The binder covers a patch of the HTH-type transcriptional regulator McbR where several loops lie beside helices. It is a helical minibinder of 88 residues, and it reaches this surface with its first two helices.

Target sequence: MTSVPMPIPSRTQYVLEEIKRRILTGRLTPGQALVETELAAQFGVSKTPVREALKTLAGTGLVVMSQYKGVTVRMVDADMAREVYDVRLLLEPEALRRAVRRGASLDAARDALTRADEATDTAERSLTNREFHRALYLPCGNPLLSRMLDEVRDQAALVSAVAWAADPSWEREASEHREILRLALAGDAGGAARALHAHIASFVLRAFPGAELGAEEGLGGLGIREAQEILEATDTPEATAAPAAQKEDGQA

Starting binder: DLEARIEYFRQFREAFQDQLRAFRRQYNELAASDDPDAPEELRELVEEFREVERAYHATKRILLRGFRRHAEENGNDEYARKLERIES

Computed backbone of the complex, before any changes:
């Protein structure tokens, strides 16, 4: 990709890619509002290309559109992480196995890993990780399989971006990526697939341990305590989002 | 970098505070409304906010756990103590 000139994107495509980049690199955080008029001003465009870009981001699962709350960056929880990574675990190692058995070129994966090794900030590392995984599965020989993995690619990147914001694990990731690629380049399709499976599985278990312990740390447990604080603080009809709970003095 | 991670968490909390303020405004407007549809709209608004709040706390737990793990793996006791104050 870096060695091939790209066409100049349309206004909608430019806005889409920039907002996606901000989400996936952590410059826009989960729950953050995406206001059409503010974005249009920032990008120097009308609201129409912004609205179109936001609709596309909602369709790929990166933002949430609500009539009452507008558009916000999607929040990540253990259920989302498990669902997305379950699909990755079922499909991505098999796609790599097929790419290796076909003798497909993995030059794009090698290039992405080189850029990751040269990366100097978290944003570039996040984006090159996303590129590396795609470069492993794209040459699998089944375009439908590739498209199915592409369907969860952005959501997987969002899940990973949240985990890395709290606990960057790039050196562990780079070590695991090198081993996967070494096995793949050696023609060891089974070994490469098993290494990729272990890589993906260990990441999700480490970053989202609640997925394995969900019954004890389910959303209800924490939500219940916060809801109780909200309800106890409100003078108006009872609602989970009572204004008093928005005070953050004790959290700093 | 440590400061970048703290700033990310602050932005994450501020985003929720913005949503809570918007919810409060909309709640008060609907609660005061004579519109015959207002009771149903209020119920929908509360349900939507409960989902937002649930997701916020789930994400918050993931972030704080990750910050603590990172601090422990790198032996940064001052950072770990800062995180404990943030969690409280």
């Amino acid at each position: 990709m870096t060695s091939v000139p790209m066409p100049i994107p349309s206004r909608t495509q430019y806005v889409l890619e920039e907002i996606k980049r901000r989400i996936l690199t952590g410059r826009l955080t989960p729950g953050q509002a995406l206001v059409e008029t503010e974005l249009a001003a920032q990008f120097g465009v009308s609201k129409t290309p912004v609205r179109e870009a936001l609709k596309t981001l909602a369709g790929t699962g990166l933002v949430v559109m609500s009539q009452y709350k507008g558009v916000t960056v999607r929040m990540v929880d253990a259920d989302m992480a498990r669902e997305v990574y379950d699909v990755r675990l079922l499909l991505e190692p098999e796609a790599l196995r097929r790419a290796v058995r076909r003798g497909a070129s993995l030059d794009a994966a090698r290039d992405a890993l080189t850029r990751a090794d040269e990366a100097t900030d978290t944003a570039e590392r996040s984006l090159t990780n996303r590129e590396f995984h795609r470069a492993l599965y794209l040459p699998c020989g089944n375009p439908l399989l590739s498209r199915m993995l592409d369907e969860v690619r952005d959501q997987a990147a969002l899940v990973s971006a949240v985990a890395w914001a709290a606990d960057p694990s790039w050196e562990r990731e780079a070590s695991e990526h090198r081993e996967i690629l070494r096995l793949a380049l050696a023609g060891d399709a089974g070994g490469a697939a098993r290494a990729l499976h272990a890589h993906i599985a260990s990441f999700v278990l480490r970053a989202f341990p609640g997925a394995e312990l969900g019954a004890e740390e389910g959303l209800g447990g924490l939500g219940i305590r916060e809801a109780q604080e909200i309800l106890e603080a409100t003078d108006t009809p009872e609602a989970t989002a009572a204004p008093a709970a928005q005070k953050e003095d004790g959290q700093a | 970098d440590l400061e970048a991670r703290i700033e990310y968490f602050r932005q994450f909390r501020e985003a929720f505070q913005d949503q809570l303020r918007a919810f409060r405004r909309q709640y008060n407007e609907l609660a005061a409304s004579d519109d015959p549809d207002a009771p149903e709209e209020l119920r929908e608004l509360v349900e939507e906010f409960r989902e937002v709040e649930r997701a916020y706390h789930a994400t918050k737990r993931i972030l704080l756990r990750g910050f603590r793990r990172h601090a422990e793996e790198n032996g940064n006791d001052e950072y770990a103590r800062k995180l404990e104050r943030i969690e409280s």

Every structure and every change in binding described here comes from computation, and none is confirmed by measurement. Each mutant is compared with the baseline, the best design up to that point. Edits are always in the binder, and residues of McbR are marked as the target's.

Problem: What is the expected effect of R13W, F49T, R69K and I86T together?

Solution: They are expected to diminish binding. In helix 2, R69 forms a salt bridge with target D167 and a hydrogen bond to the backbone of target R206. Lysine keeps only the hydrogen bond. T49 gains a hydrogen bond to target K69, positions 13 and 86 make no lasting contact, and the binder shifts. The lost salt bridge is a plausible cause, but no edit is tested alone.

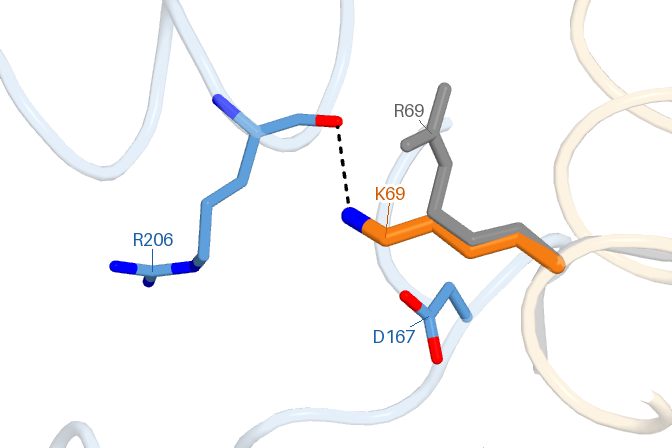
R69K near target D167 and R206, with the old binder laid onto the new pose, the old side chain gray, the new one orange and target residues blue. In every panel, a dashed line is a polar contact in that particular model; some don't hold up in repeat predictions, and the text doesn't count them.

Problem: What is the net effect of F12L, Q17F, V46A and E53K?

Solution: A large net loss in binding is predicted, and the binder cannot be placed reliably. In the baseline, F12 in helix 1 rests on target P30, while the other three have little or no contact. Losing an aromatic ring against proline may matter, though the four edits cannot be separated.

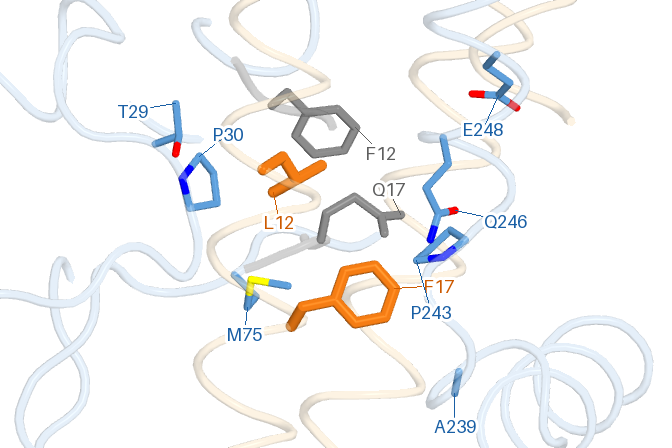
F12L and Q17F, with target residues including T29, P30 and M75.

Problem: Is T59E an improvement over the baseline?

Solution: No, it is predicted to be a large step backward, with no dependable bound position. T59 in helix 2 sits against target P30 and hydrogen-bonds to the backbone of target V76. Glutamate probably brings too much length and charge to this close fit.

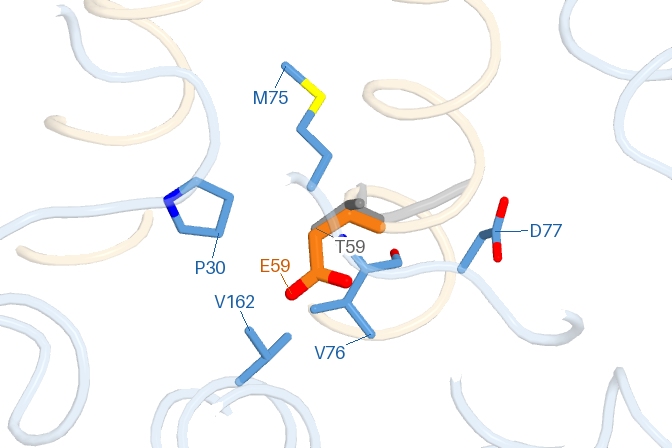
T59E laid onto the earlier pose, near target P30, M75 and V76.

Problem: How is E53M expected to affect binding?

Solution: It is expected to diminish binding. E53 in helix 2 only grazes target A227, whereas methionine lies against target A227 and I230. However, the binder shifts, losing hydrogen bonds from E44 to target Y68 and from H70 to target D167. The new nonpolar contact apparently does not repay the rearrangement.

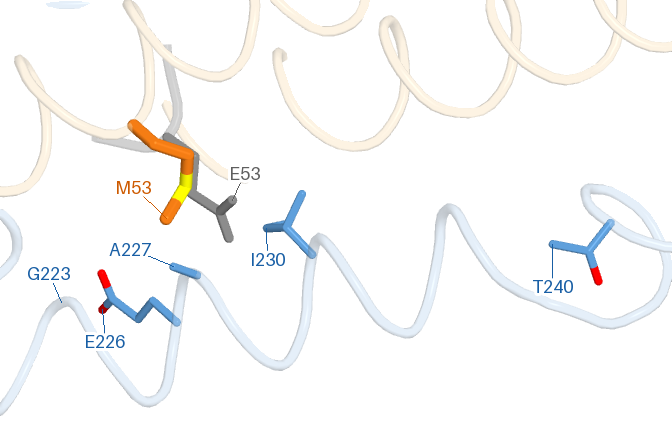
E53M near target A227 and I230.

Problem: What net change does A55D bring?

Solution: Essentially no net effect is predicted. Like alanine, aspartate at this helix 2 position touches target M75, but it also puts a negative charge near target D77. The binder shifts, and H70 loses its hydrogen bond to target D167. The site seems to tolerate a small charged residue.

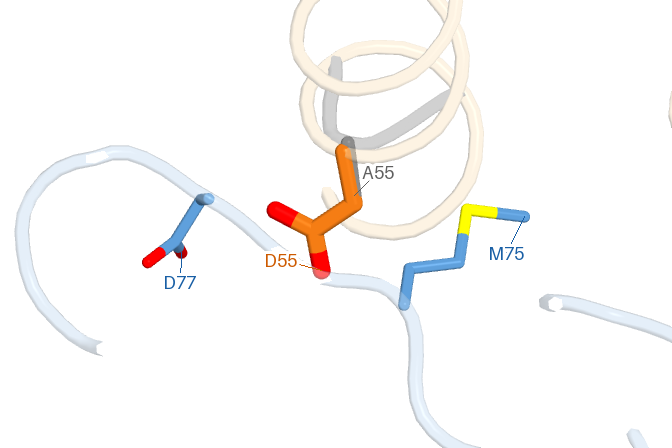
A55D near target M75 and D77, with the old binder laid onto the new pose.

Problem: Does Q26R improve on the baseline?

Solution: Yes, an improvement is predicted. Q26 in helix 1 touches target Y68 and hydrogen-bonds to its backbone, and arginine keeps only the packing. As the binder shifts, D18 gains a salt bridge with target K69, and Q19 and A22 engage target Y68. This closer hold on the loop may outweigh the losses, which include E44's hydrogen bond to target Y68. Q26R joins the baseline.

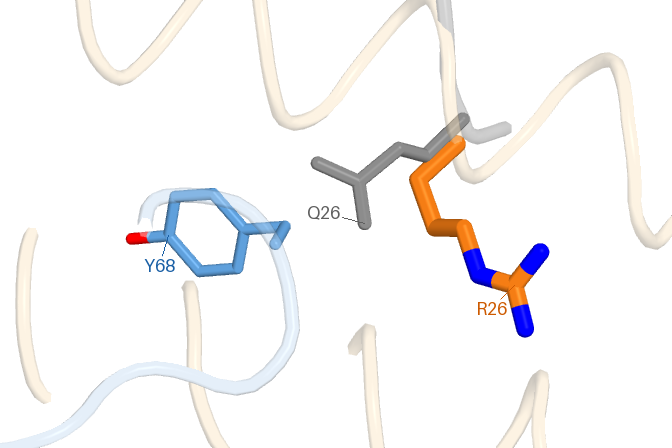
Q26R beside target Y68.

Problem: What effect is expected from E44K?

Solution: It is expected to enhance binding, and it is carried forward. The charge at this helix 2 position reverses, but both side chains merely brush target Q67. The contacts do not explain the gain.

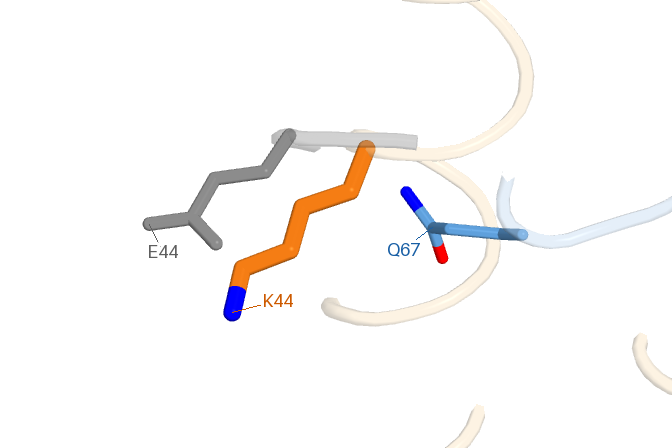
E44K near target Q67.

Problem: What is the net effect of L63D?

Solution: A large net loss is predicted, and no convincing complex emerges. L63 in helix 2 nestles against target V162 and A166. Aspartate likely fails because it gives up water to sit on a nonpolar patch that offers its charge no partner.

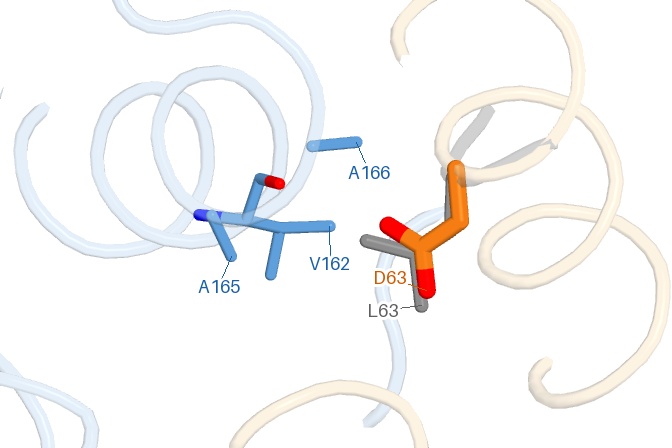
L63D laid onto the earlier pose, near target V162, A165 and A166.

Problem: Is the E48D mutant an improvement?

Solution: No, it is a predicted step backward. From helix 2, E48 hydrogen-bonds to target S66 and Q67 and lies against target Y68. Aspartate has the same charge but is one carbon shorter, and it seems unable to reach the loop. The links from D18 to target K69 and from Q19 to target Y68 also disappear.

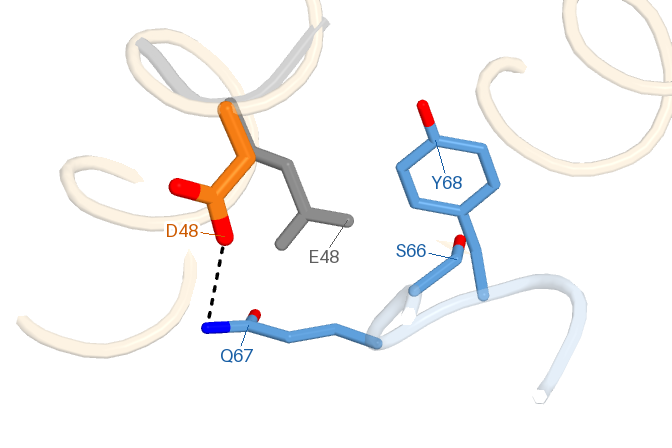
E48D near target S66, Q67 and Y68.

Problem: What is A15Y expected to do to binding?

Solution: It is expected to diminish binding greatly. A15 in helix 1 fits against target G31 and Q32. Tyrosine adds contact with target T29, but D18 loses its salt bridge to target K69 and Q19 its hydrogen bond to target Y68. The ring may be too bulky to let the helix sit properly.

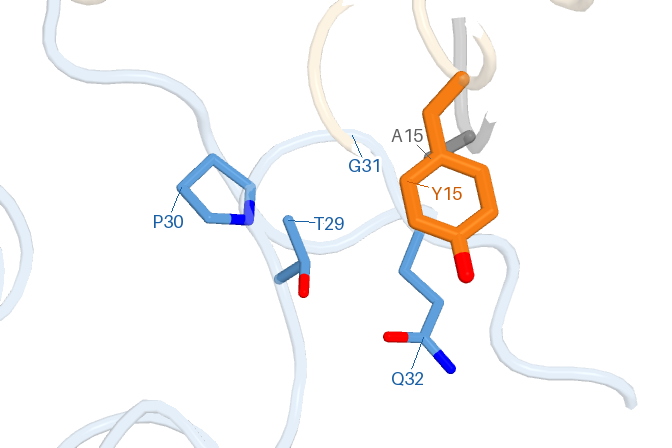
A15Y beside target T29, P30, G31 and Q32.

Problem: What net change follows from Y8L?

Solution: A large net loss is predicted, leaving the binder's placement uncertain. Y8 in helix 1 spans target G26, T29, P30 and A165, joining a loop to a helix. Leucine is hydrophobic too, but probably lacks the reach and flat face to cover both.

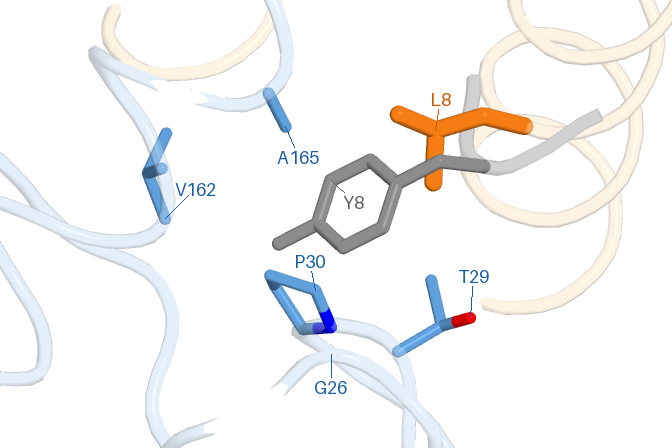
Y8L with target G26, T29, P30 and A165.

Problem: Do A15N, Q19I, A58S and N76D together improve on the baseline?

Solution: Yes, an improvement is predicted. N15 keeps alanine's contacts and adds hydrogen bonds to target T29 and the backbone of target P30. I19 trades glutamine's hydrogen bonds for packing on target G31, Y68 and K69. S58 stays against target D77 and adds a hydrogen bond to the backbone of target A78, while binder D76, in a loop, makes no lasting contact.

Elsewhere, R61 gains a salt bridge with target E212, though D18 loses its own and E48 loses its hydrogen bond to target S66. Compact polar groups seem to suit the exposed backbone, but no single edit can take the credit. All four join the baseline.

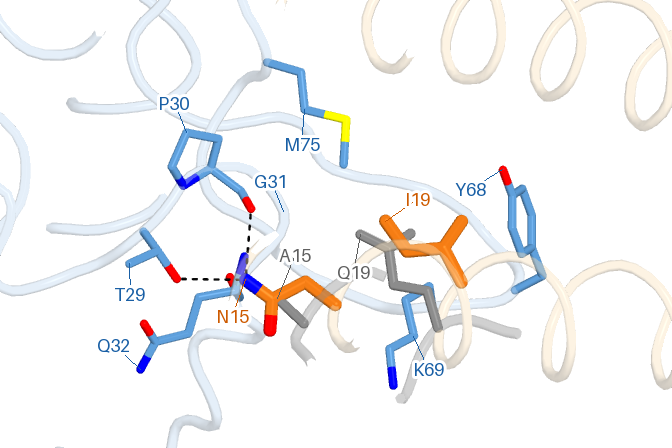
Q19I and A15N, with target T29, P30, G31, Y68 and K69.

Problem: What is the expected effect of I62V?

Solution: It is expected to have essentially no effect, so the baseline stands. I62 in helix 2 contacts target V76, V162, A163 and F208. Valine keeps the last two and picks up target A207, while T59 now packs against target V76. Either branched side chain seems adequate for this nonpolar patch.

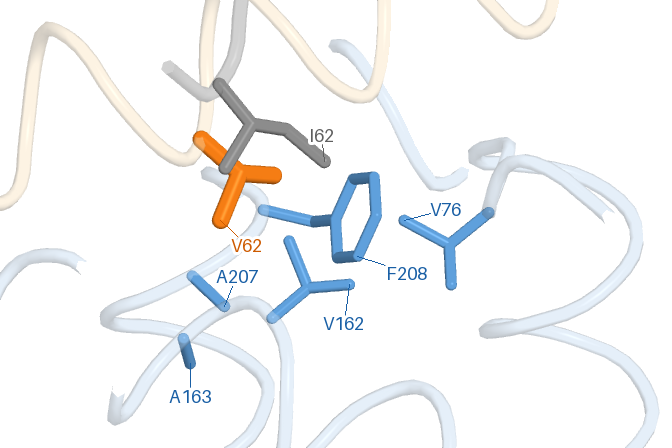
I62V among target V76, V162, A163, A207 and F208.

Problem: What is the net effect of F23L?

Solution: No real net effect is predicted, and the edit is not kept. Both side chains reach from helix 1 to target Y68. I19 and A22 lose touch with that tyrosine while E41 and K44 gain it, so an aromatic ring appears optional at position 23.

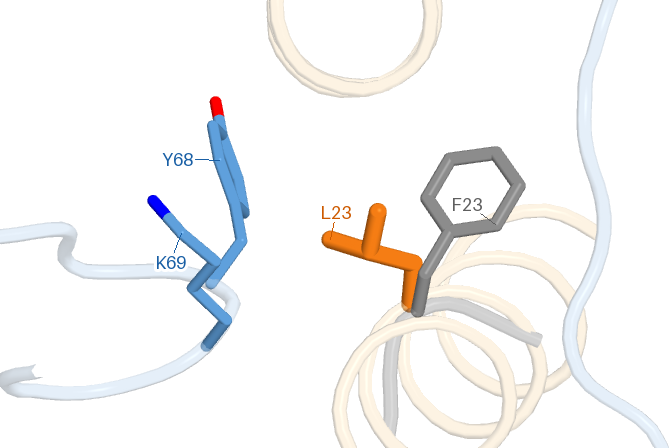
F23L near target Y68 and K69, with the old binder laid onto the new pose.

Problem: Is Q11S an improvement?

Solution: No, it is predicted to be on par, and Q11 stays. Serine preserves this helix 1 contact with target T29 and adds a hydrogen bond to it. The bond may bring little because water can satisfy the same groups.

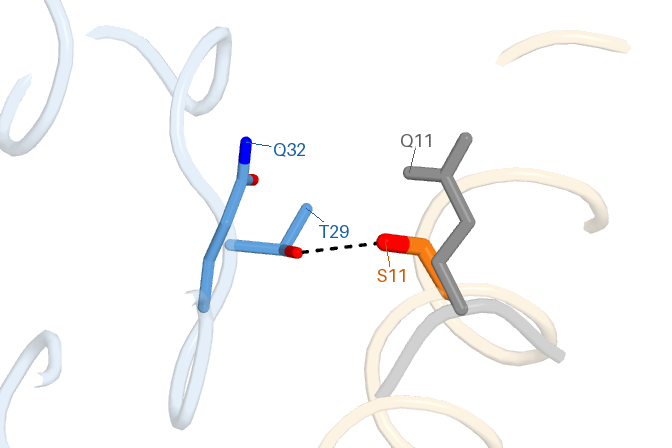
Q11S near target T29 and Q32.

Problem: How is K44E expected to affect binding?

Solution: It is expected to have about no effect, and K44 stays. Neither residue holds a contact with the target, although E73 gains a salt bridge with target R206. Since undoing the earlier edit costs nothing evident in this baseline, lysine's advantage is uncertain or depends on context.

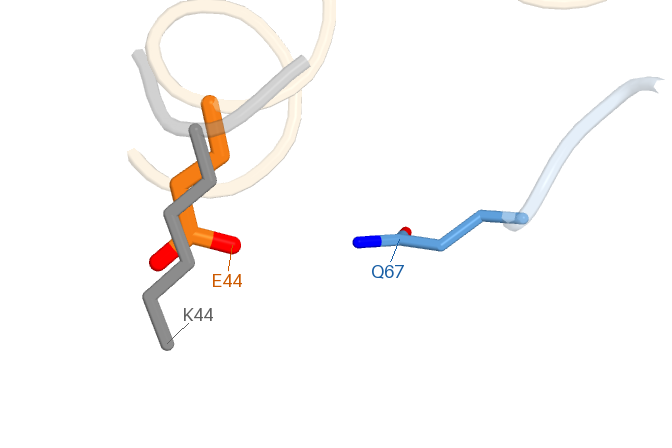
K44E near target Q67.

Problem: What net change does F12Y bring?

Solution: A net loss is predicted. Both rings rest on target P30 and M75, but with tyrosine, R61 and R65 lose their salt bridges to target E212. The added hydroxyl may sit poorly in this nonpolar spot and disturb the wider fit.

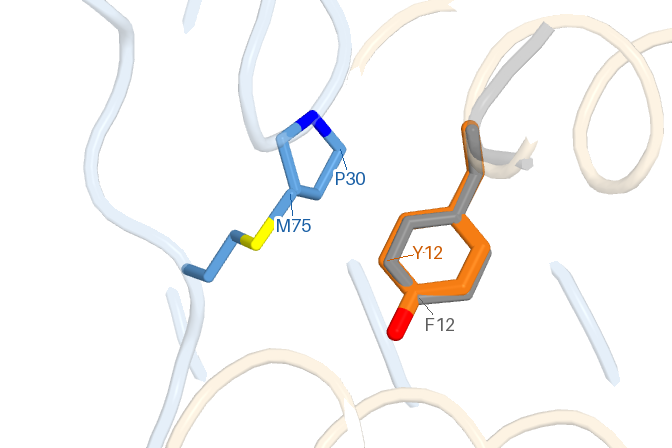
F12Y against target P30 and M75, with the old binder laid onto the new pose.

Problem: Does A55P improve on the baseline?

Solution: No, it is a predicted step backward. Proline keeps the contact with target M75 and adds target D77, but R61, I62 and R65 all lose contacts. Unlike alanine or aspartate, proline cannot donate a backbone hydrogen bond, so it probably distorts helix 2.

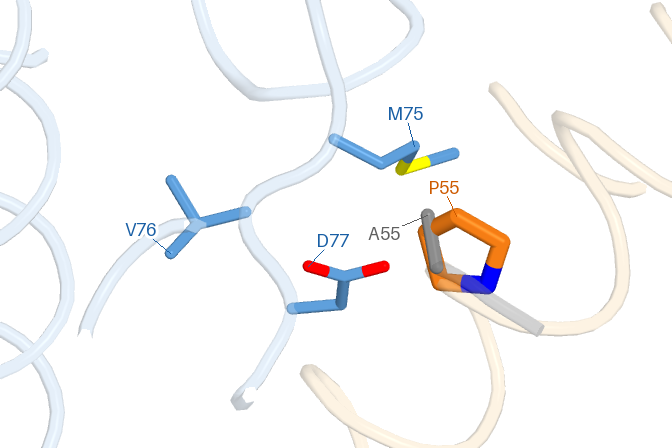
A55P near target M75, V76 and D77.

The best design overall carries A15N, Q19I, Q26R, E44K, A58S and N76D. It is predicted to bind far better than the start, with a confidently modelled interface.

Final binder: DLEARIEYFRQFRENFQDILRAFRRRYNELAASDDPDAPEELRKLVEEFREVERAYHSTKRILLRGFRRHAEENGDDEYARKLERIES

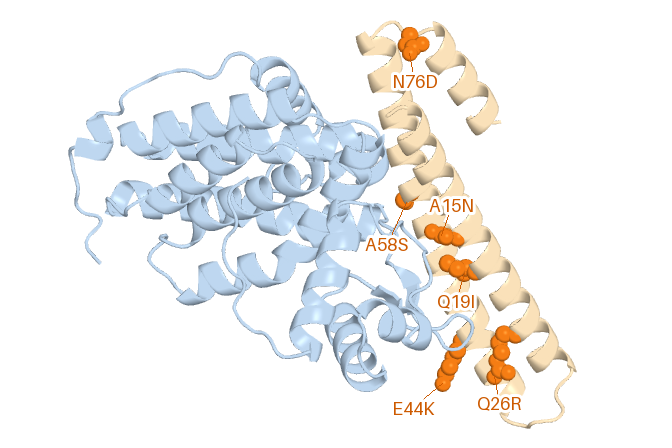
The final complex, with the target pale blue, the binder pale orange and the side chains that differ from the start as orange spheres.

For this target, the predictions favor a close-fitting core on two unbroken helices. Helix 1 needs a broad ring at Y8 and plain phenylalanine at F12, both on target P30. Helix 2 needs compact, uncharged T59 at the backbone of target V76, nonpolar L63 on target V162 and A166, and isoleucine or valine at position 62.

Around that core, they favor R26 on target Y68 and glutamate over aspartate at position 48, although E48's contacts fade in the final design. N15, I19 and S58 are supported only as a group, together with binder D76. R61 and R65 pair with target E212, and R69 with target D167, but these arginines are not tested singly. Positions 11, 23 and 44 appear more forgiving.

The predictions argue against acidic residues at positions 59 and 63, leucine at 8, tyrosine at 12 or 15, methionine at 53 and proline at 55. An added contact is not enough on its own, because it can come at the expense of the fit elsewhere.